Antibody Fv variants against ribosomal protein bS20

The target is small ribosomal subunit protein bS20 from the Bacteroidota/Chlorobiota group.

Target sequence: MPQHASAVKRVRQSAARRLRNREHRSRMRTMVKRLLQTEDASVAKDLYPETQAYLDRLVTKGIIHRNKSAHYKSQISLHLNKVAR

Starting antibody Fv: VH: QVQLQQSGPRLVRPSQTLSLTCAISGDSVSSSNVAWSWIRQSPSRGLEWLGRTYYRSRWNNDYAVSVKSRITVNPDTSRNQFTLQLNSVTPEDTALYYCARAQIEGGVIDGGPLMYWGQGTLVTVSS VL: QSALTQPASVSGSPGQSITISCTGTSSEVDDYSEFNWYQQHPDKAPKVLLYEDSKRASGVSSRFSGSKSGNTASLTISGLQAEDQADYHCSSPDWFGNDVFGGGTKLTVL

Modelled complex:
């Protein structure tokens, strides 16, 4: 509960960061979901580089932990192997 | 003010297609800052999100894994409504069905609160 | 079947505070997910109370507050009133952005 100007500023900065991080995570989930839902091996392979780059960028920004990125990459790899068969 | 009005049959026989319509007033189905969702509620499963449609550069759909093979959610811009089709129903699909509008904030597509709900349609699947 | 676990029921007396928990498993609910809370009176559609863990929807009393720690969200109702007797549902997106609802909690006001 903010009581003076510096506390109010911290609340505003926190809110903006929270929204930005939510937007990044929503986009990440959309990209991963799009890849995991395609059964066309060619399309899935085409989507992978941009999805991997985005996951790496979010880890660098501290928006997700590298373990979460690794989890998504593992699921993507399993899917790519599945649709390649 | 946004209002969602549901219509559709209340009794459906097993193996048939359940079809429901949600008419929208006070907003456009093609509005870019909202998603149009279907949710159902039963005593055994509680609230269960089924899927959504939304317009972002083009029409997009997301469906719950549990019904993905049987569900279609379509917008109808000419009538300003959206529909639910659920194929090959069984008695386990008996539920109170709701349509709802989720708010999209900025670039956040998922997880938005369902601010507006239809009145609910109890659909019974029975011989 | 729900990836979000809520107690089946809670009760309280007028004027008291109660808390309803909603816990997701990390295998189905992303640790970074945010929670929404809905109130549902008998024969009515759910109505949003809180979103983004703790933001109150328009017109919702400040007696309703929310918090999150890890994968557990909490709804707290202070100054309990008879009209608060209802079902309460939490929701959050899963790893694929699909909404998931908890099993619901029936609040009885004694």
């Amino acid at each position: 509960m903010p009581q003076h100007a510096s506390a109010v500023k911290r609340v505003r900065q926190s809110a903006a960061r929270r929204l930005r991080n939510r937007e990044h995570r929503s986009r990440m989930r959309t990209m991963v979901k799009r890849l995991l839902q395609t059964e066309d091996a060619s399309v899935a392979k085409d989507l992978y580089p941009e999805t991997q780059a985005y996951l790496d960028r979010l880890v660098t920004k501290g928006i997700i932990h590298r373990n979460k990125s690794a989890h998504y990459k593992s699921q993507i790899s399993l899917h790519l192997n599945k649709v390649a068969r | 003010q946004v209002q969602l009005q549901q219509s559709g049959p209340r009794l459906v026989r097993p193996s048939q297609t359940l079809s429901l319509t949600c008419a929208i007033s006070g907003d456009s189905v093609s509005s870019s800052n909202v998603a149009w969702s279907w949710i159902r509620q039963s005593p055994s499963r509680g609230l269960e999100w089924l899927g959504r449609t939304y317009y972002r550069s083009r029409w997009n759909n997301d469906y719950a894994v549990s019904v993905k093979s049987r569900i279609t959610v379509n917008p109808d811009t000419s009538r300003n409504q959206f529909t639910l089709q659920l194929n090959s129903v069984t008695p386990e699909d008996t539920a109170l069905y709701y349509c709802a509008r989720a708010q999209i904030e900025g670039g956040v597509i998922d997880g938005g609160p369902l601010m507006y709900w239809g009145q609910g349609t109890l659909v019974t699947v029975s011989s | 079947q729900s990836a979000l676990t809520q107690p089946a029921s809670v009760s309280g007396s007028p004027g008291q505070s109660i808390t309803i928990s909603c816990t997701g498993t990390s295998s189905e609910v992303d640790d970074y997910s945010e929670f929404n809370w809905y109130q549902q009176h008998p024969d009515k559609a759910p109505k949003v109370l809180l979103y983004e863990d703790s933001k109150r929807a328009s017109g919702v009393s400040s007696r309703f507050s929310g918090s999150k720690s890890g994968n557990t969200a909490s709804l707290t109702i202070s100054g309990l009133q008879a009209e608060d007797q209802a079902d309460y549902h939490c929701s959050s997106p899963d790893w694929f952005g699909n909404d998931v609802f908890g099993g619901g909690t029936k609040l009885t006001v004694l």

All structures here are computed models of the complex, and every binding outcome is predicted from them rather than measured.

What happens with heavy-chain V108->Y, in CDR-H3, numbering sequentially along each chain?

Prediction: A loss against the starting design, which remains the parent, the best design so far. The valine rests against target R22 and E23, whereas the tyrosine variant cannot be placed reliably on the target. A plausible reading is that this spot on the helix fits a compact side chain and has little room for a ring.

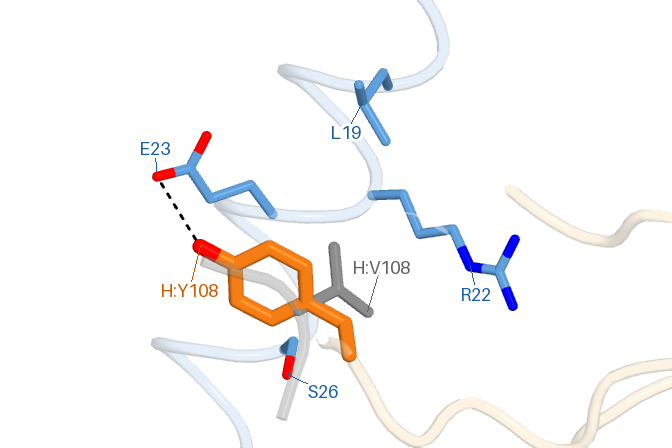
Heavy-chain V108->Y, with the old side chain in gray, the new one in orange and target L19, R22, E23 and S26 in blue. Only one of the repeated predictions is pictured each time, with dashes for its possible hydrogen bonds; only those that persist from model to model count as bonds in the text.

How does light-chain G97->P, in CDR-L3, fare?

Prediction: This mutation brings a loss. The glycine only grazes target R29 and K33, yet with proline the model finds no dependable binding arrangement. Proline restricts the backbone and removes its amide hydrogen, so it may distort the loop that presents the neighbouring residues.

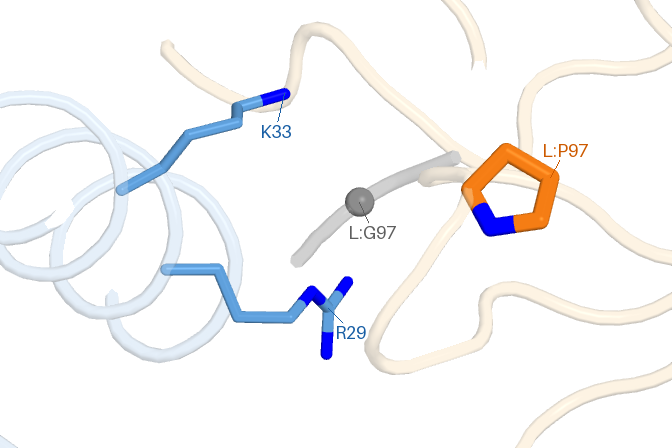
Light-chain G97->P, laid onto the parent's pose, with target R29 and K33.

What does light-chain D31->N do in CDR-L1?

Prediction: The result is a loss. The aspartate has no consistent contact with the target, and the asparagine variant has an uncertain placement, so contacts do not explain the outcome. Removing a negative charge might reduce longer-range attraction to this arginine- and lysine-rich protein.

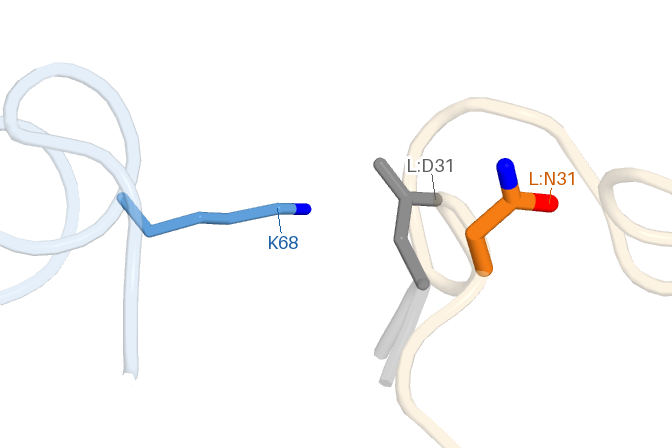
Light-chain D31->N, superposed on the parent's pose, with target K68.

And what of light-chain N98->D, in CDR-L3?

Prediction: A large gain. The asparagine hardly reaches target K33, while the similarly sized aspartate forms a salt bridge with it, which probably drives the improvement.

The surroundings shift too. Heavy-chain Y63 gains a backbone hydrogen bond to target K33, heavy-chain K68 settles against target Q37, and light-chain P93 meets target R29. Meanwhile, target K33 loses its salt bridge with heavy-chain D62 and its backbone hydrogen bond with light-chain F96. This variant becomes the parent.

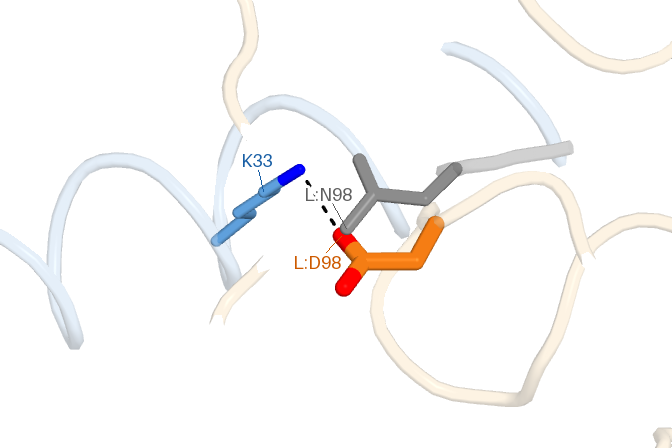
Light-chain N98->D beside target K33.

With that aspartate in place, what follows from light-chain S33->W, in CDR-L1?

Prediction: A large loss follows. The serine just brushes target R29, and the tryptophan variant yields no trustworthy complex. Tryptophan can stack on arginine, but only where there is space, and here it probably crowds the interface.

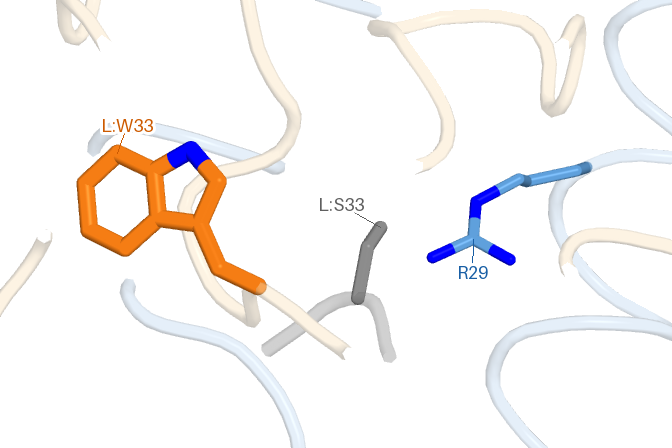
Light-chain S33->W next to target R29.

What is the joint effect of heavy-chain V108->P + light-chain W95->R + light-chain G97->N?

Prediction: Together they give a large loss, with no settled pose. In the parent, the valine lies against target R22 and E23, and the glycine skims target R29 and K33. The CDR-L3 tryptophan covers target L36, H71, Y72 and Q75 and makes a backbone hydrogen bond to Y72. Arginine may be repelled by the basic surface, and either of the other mutations could reshape a loop, but this trial cannot separate their effects.

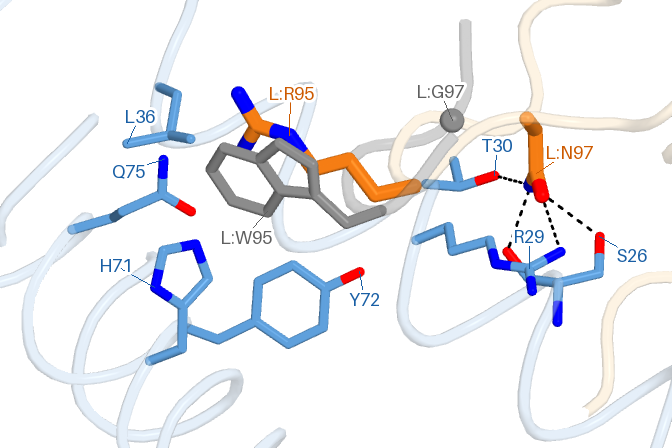
Light-chain W95->R + light-chain G97->N, with target S26, R29, T30, L36, H71, Y72 and Q75.

Where does heavy-chain E105->R + heavy-chain G107->D + light-chain P93->E lead?

Prediction: To a large loss. In the parent's CDR-H3, E105 leans on target L19 and forms a salt bridge with R22, while G107 makes a backbone hydrogen bond to target E23. The CDR-L3 proline sits against target R29. The variant has no reliable placement, possibly because it puts arginine opposite arginine and aspartate beside glutamate. Losing the proline may also matter, so no single mutation takes the blame.

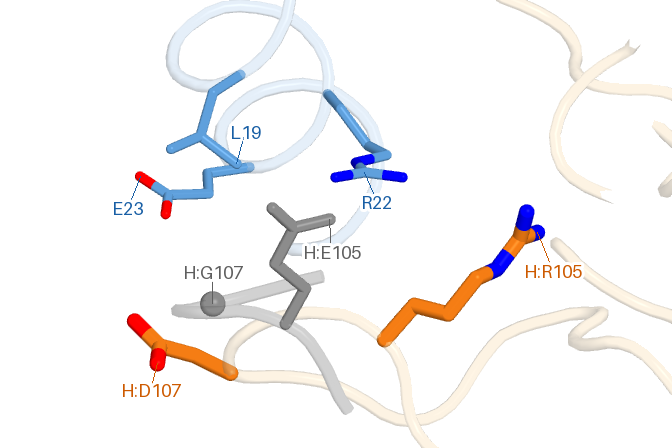
Heavy-chain E105->R + heavy-chain G107->D, with target L19, R22 and E23.

How does heavy-chain V108->M compare with the parent?

Prediction: It shows a large loss. Valine's packing against target R22 and E23 gives way to an ill-defined complex. Methionine is also hydrophobic, but longer and unbranched, which suggests that shape matters here as well as hydrophobicity.

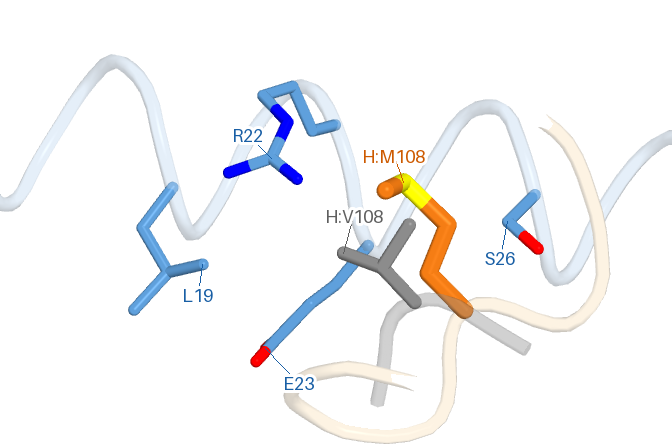
Heavy-chain V108->M among target L19, R22, E23 and S26.

One position along CDR-H3, what does heavy-chain I109->Y bring?

Prediction: The loss is large. The isoleucine makes a backbone hydrogen bond to target S26, and with tyrosine the binder has no clear position on the target. Tyrosine could in principle make the same bond, so that contact alone does not explain the result. Its ring may disturb the way the loop folds.

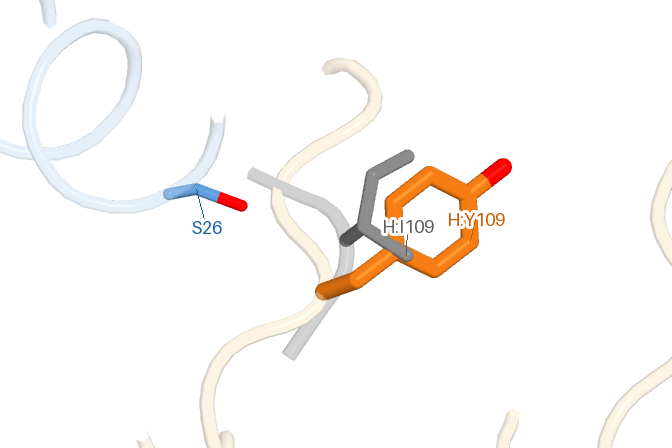
Heavy-chain I109->Y near target S26.

What happens when CDR-L1 takes light-chain S26->W + light-chain D30->I + light-chain E34->F?

Prediction: A large loss results, and the pose becomes uncertain. In the parent, light-chain S26 makes a backbone hydrogen bond to target K68, and light-chain D30 lightly touches target M28 and K68. Light-chain E34 forms salt bridges with target R18 and R22 and lies along R22. Trading polar and acidic residues for hydrophobic ones probably suits this charged surface poorly, though the cost of each mutation is unknown.

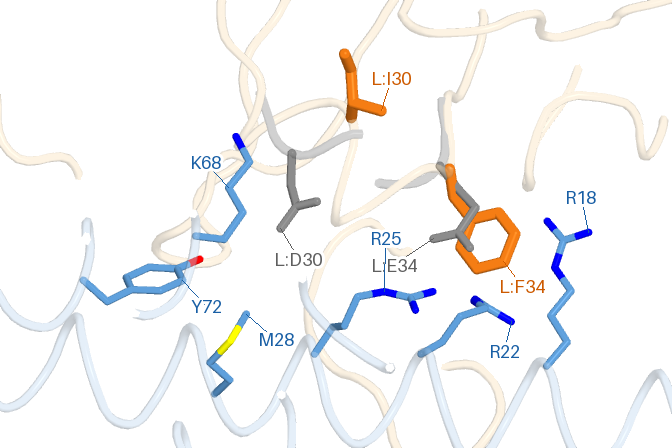
Light-chain E34->F + light-chain D30->I, laid onto the parent's pose, with target R18, R22, R25, M28, K68 and Y72.

What is the effect of heavy-chain N60->S, in CDR-H2?

Prediction: Essentially no change. Asparagine and serine both make only glancing contact with target R34, so this position seems peripheral. Elsewhere, light-chain D53 loses its salt bridge with target R18 at no evident cost. The parent keeps its asparagine.

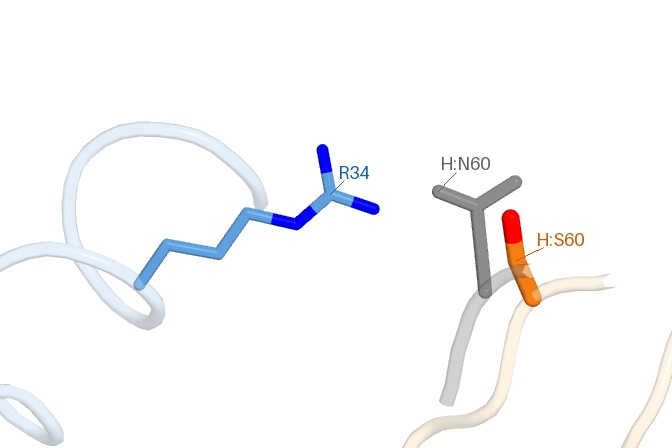
Heavy-chain N60->S beside target R34.

How does the design respond to heavy-chain V108->W?

Prediction: With a large loss. Where valine fits against target R22 and E23, tryptophan leaves the model without a convincing arrangement. Tyrosine, methionine and tryptophan are all bigger than valine and each falls below its parent, which is consistent with a tight space.

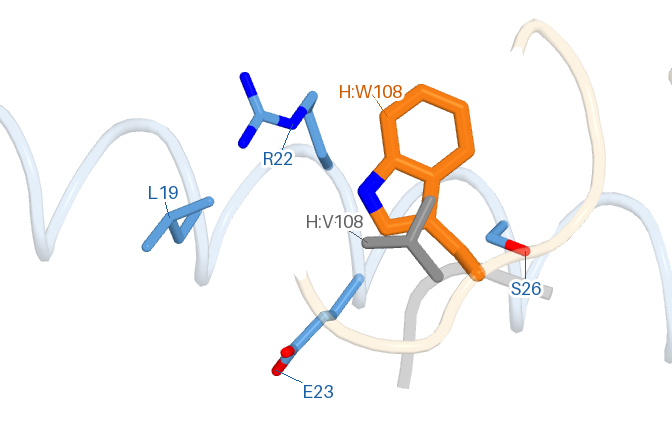
Heavy-chain V108->W with target L19, R22, E23 and S26.

What comes of light-chain F96->L, in CDR-L3?

Prediction: A gain. In the current parent, the phenylalanine only skirts target R29 and K33, whereas leucine nestles against target V32, K33 and L36. Its branched side chain appears to match the aliphatic groups of this helix, including the lysine's stem, better than a flat ring does. Heavy-chain D62 also packs against target K33 and recovers its salt bridge there. The leucine joins light-chain D98 in the new parent.

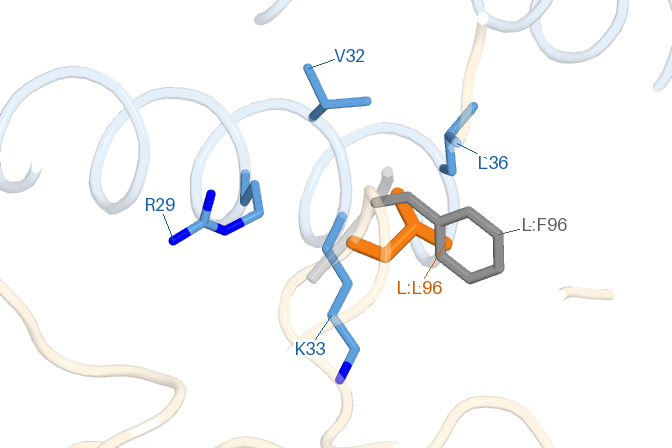
Light-chain F96->L with target R29, V32, K33 and L36.

How does heavy-chain G107->H + heavy-chain M115->D + light-chain W95->E turn out?

Prediction: The combination yields a gain. In CDR-H3, histidine keeps the glycine's backbone hydrogen bond to target E23 and adds packing against it. Heavy-chain position 115 makes no lasting target contact as either methionine or aspartate.

Light-chain W95 packs against target L36, Y72 and Q75 in the parent. Glutamate gives up L36 but retains the packing and backbone hydrogen bond at Y72, and it adds a salt bridge with target K68 and hydrogen bonds to target H71 and Q75. Extra packing and extra negative charge could both help, but the credit belongs to the set. All three mutations pass into the parent.

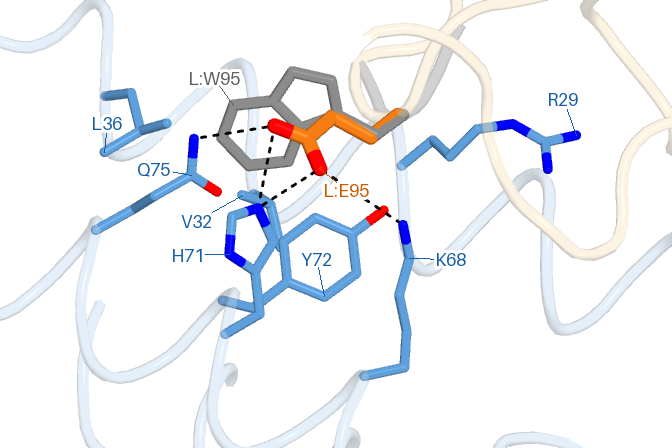
Light-chain W95->E with target R29, V32, L36, K68, H71, Y72 and Q75.

What if that side chain is removed, by light-chain E95->G?

Prediction: The variant is about level with the parent. Glycine keeps only the backbone hydrogen bond to target Y72, giving up the packing there, the salt bridge with target K68 and the hydrogen bonds to H71 and Q75. Those contacts apparently add little on balance, perhaps because polar groups must shed water to make them. They are therefore a doubtful explanation for the preceding gain. The parent retains its glutamate.

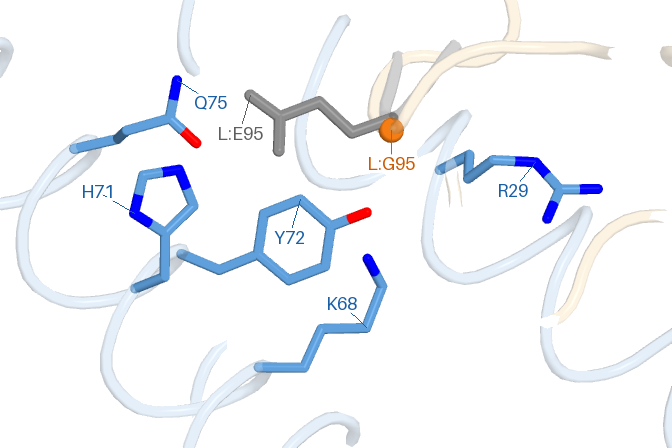
Light-chain E95->G with target R29, K68, H71, Y72 and Q75.

The best design of the series carries heavy-chain G107->H + heavy-chain M115->D + light-chain W95->E + light-chain F96->L + light-chain N98->D. It shows a large predicted gain over the start, and its interface is modelled with confidence.

Final antibody Fv: VH: QVQLQQSGPRLVRPSQTLSLTCAISGDSVSSSNVAWSWIRQSPSRGLEWLGRTYYRSRWNNDYAVSVKSRITVNPDTSRNQFTLQLNSVTPEDTALYYCARAQIEGHVIDGGPLDYWGQGTLVTVSS VL: QSALTQPASVSGSPGQSITISCTGTSSEVDDYSEFNWYQQHPDKAPKVLLYEDSKRASGVSSRFSGSKSGNTASLTISGLQAEDQADYHCSSPDELGDDVFGGGTKLTVL

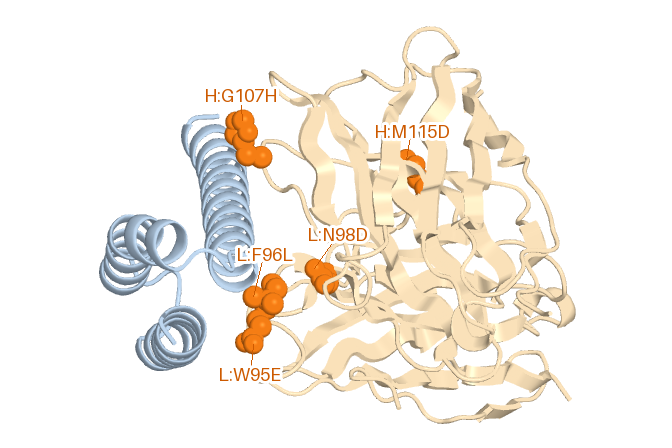
The whole final complex, with the target in pale blue, the binder in pale orange and the side chains that differ from the start as orange spheres.

So what does this target want from a binder? The predictions favor acidic side chains facing its basic helical surface. Target R22 pairs with heavy-chain E105 and light-chain E34 and E52. Target R29 pairs with heavy-chain D110 and light-chain D30, and target K33 with heavy-chain D62 and light-chain D98. Of these, D98 has the most direct support, from a mutation made alone.

Between the charges, the predictions favor modestly sized aliphatic residues: heavy-chain V108 against target R22 and E23, heavy-chain I109 by target S26, and light-chain L96 against target V32, K33 and L36. Light-chain Y32 adds aromatic packing on target R25 and I64. Heavy-chain position 107 bonds through its backbone as either glycine or histidine, and light-chain position 95 does about as well with glycine as with glutamate.

The predictions argue against larger side chains at heavy-chain 108 and 109 or light-chain 33, proline at light-chain 97, and asparagine in place of light-chain D31. Less directly, the combined mutations warn against putting like charges face to face or replacing the acids around target R22.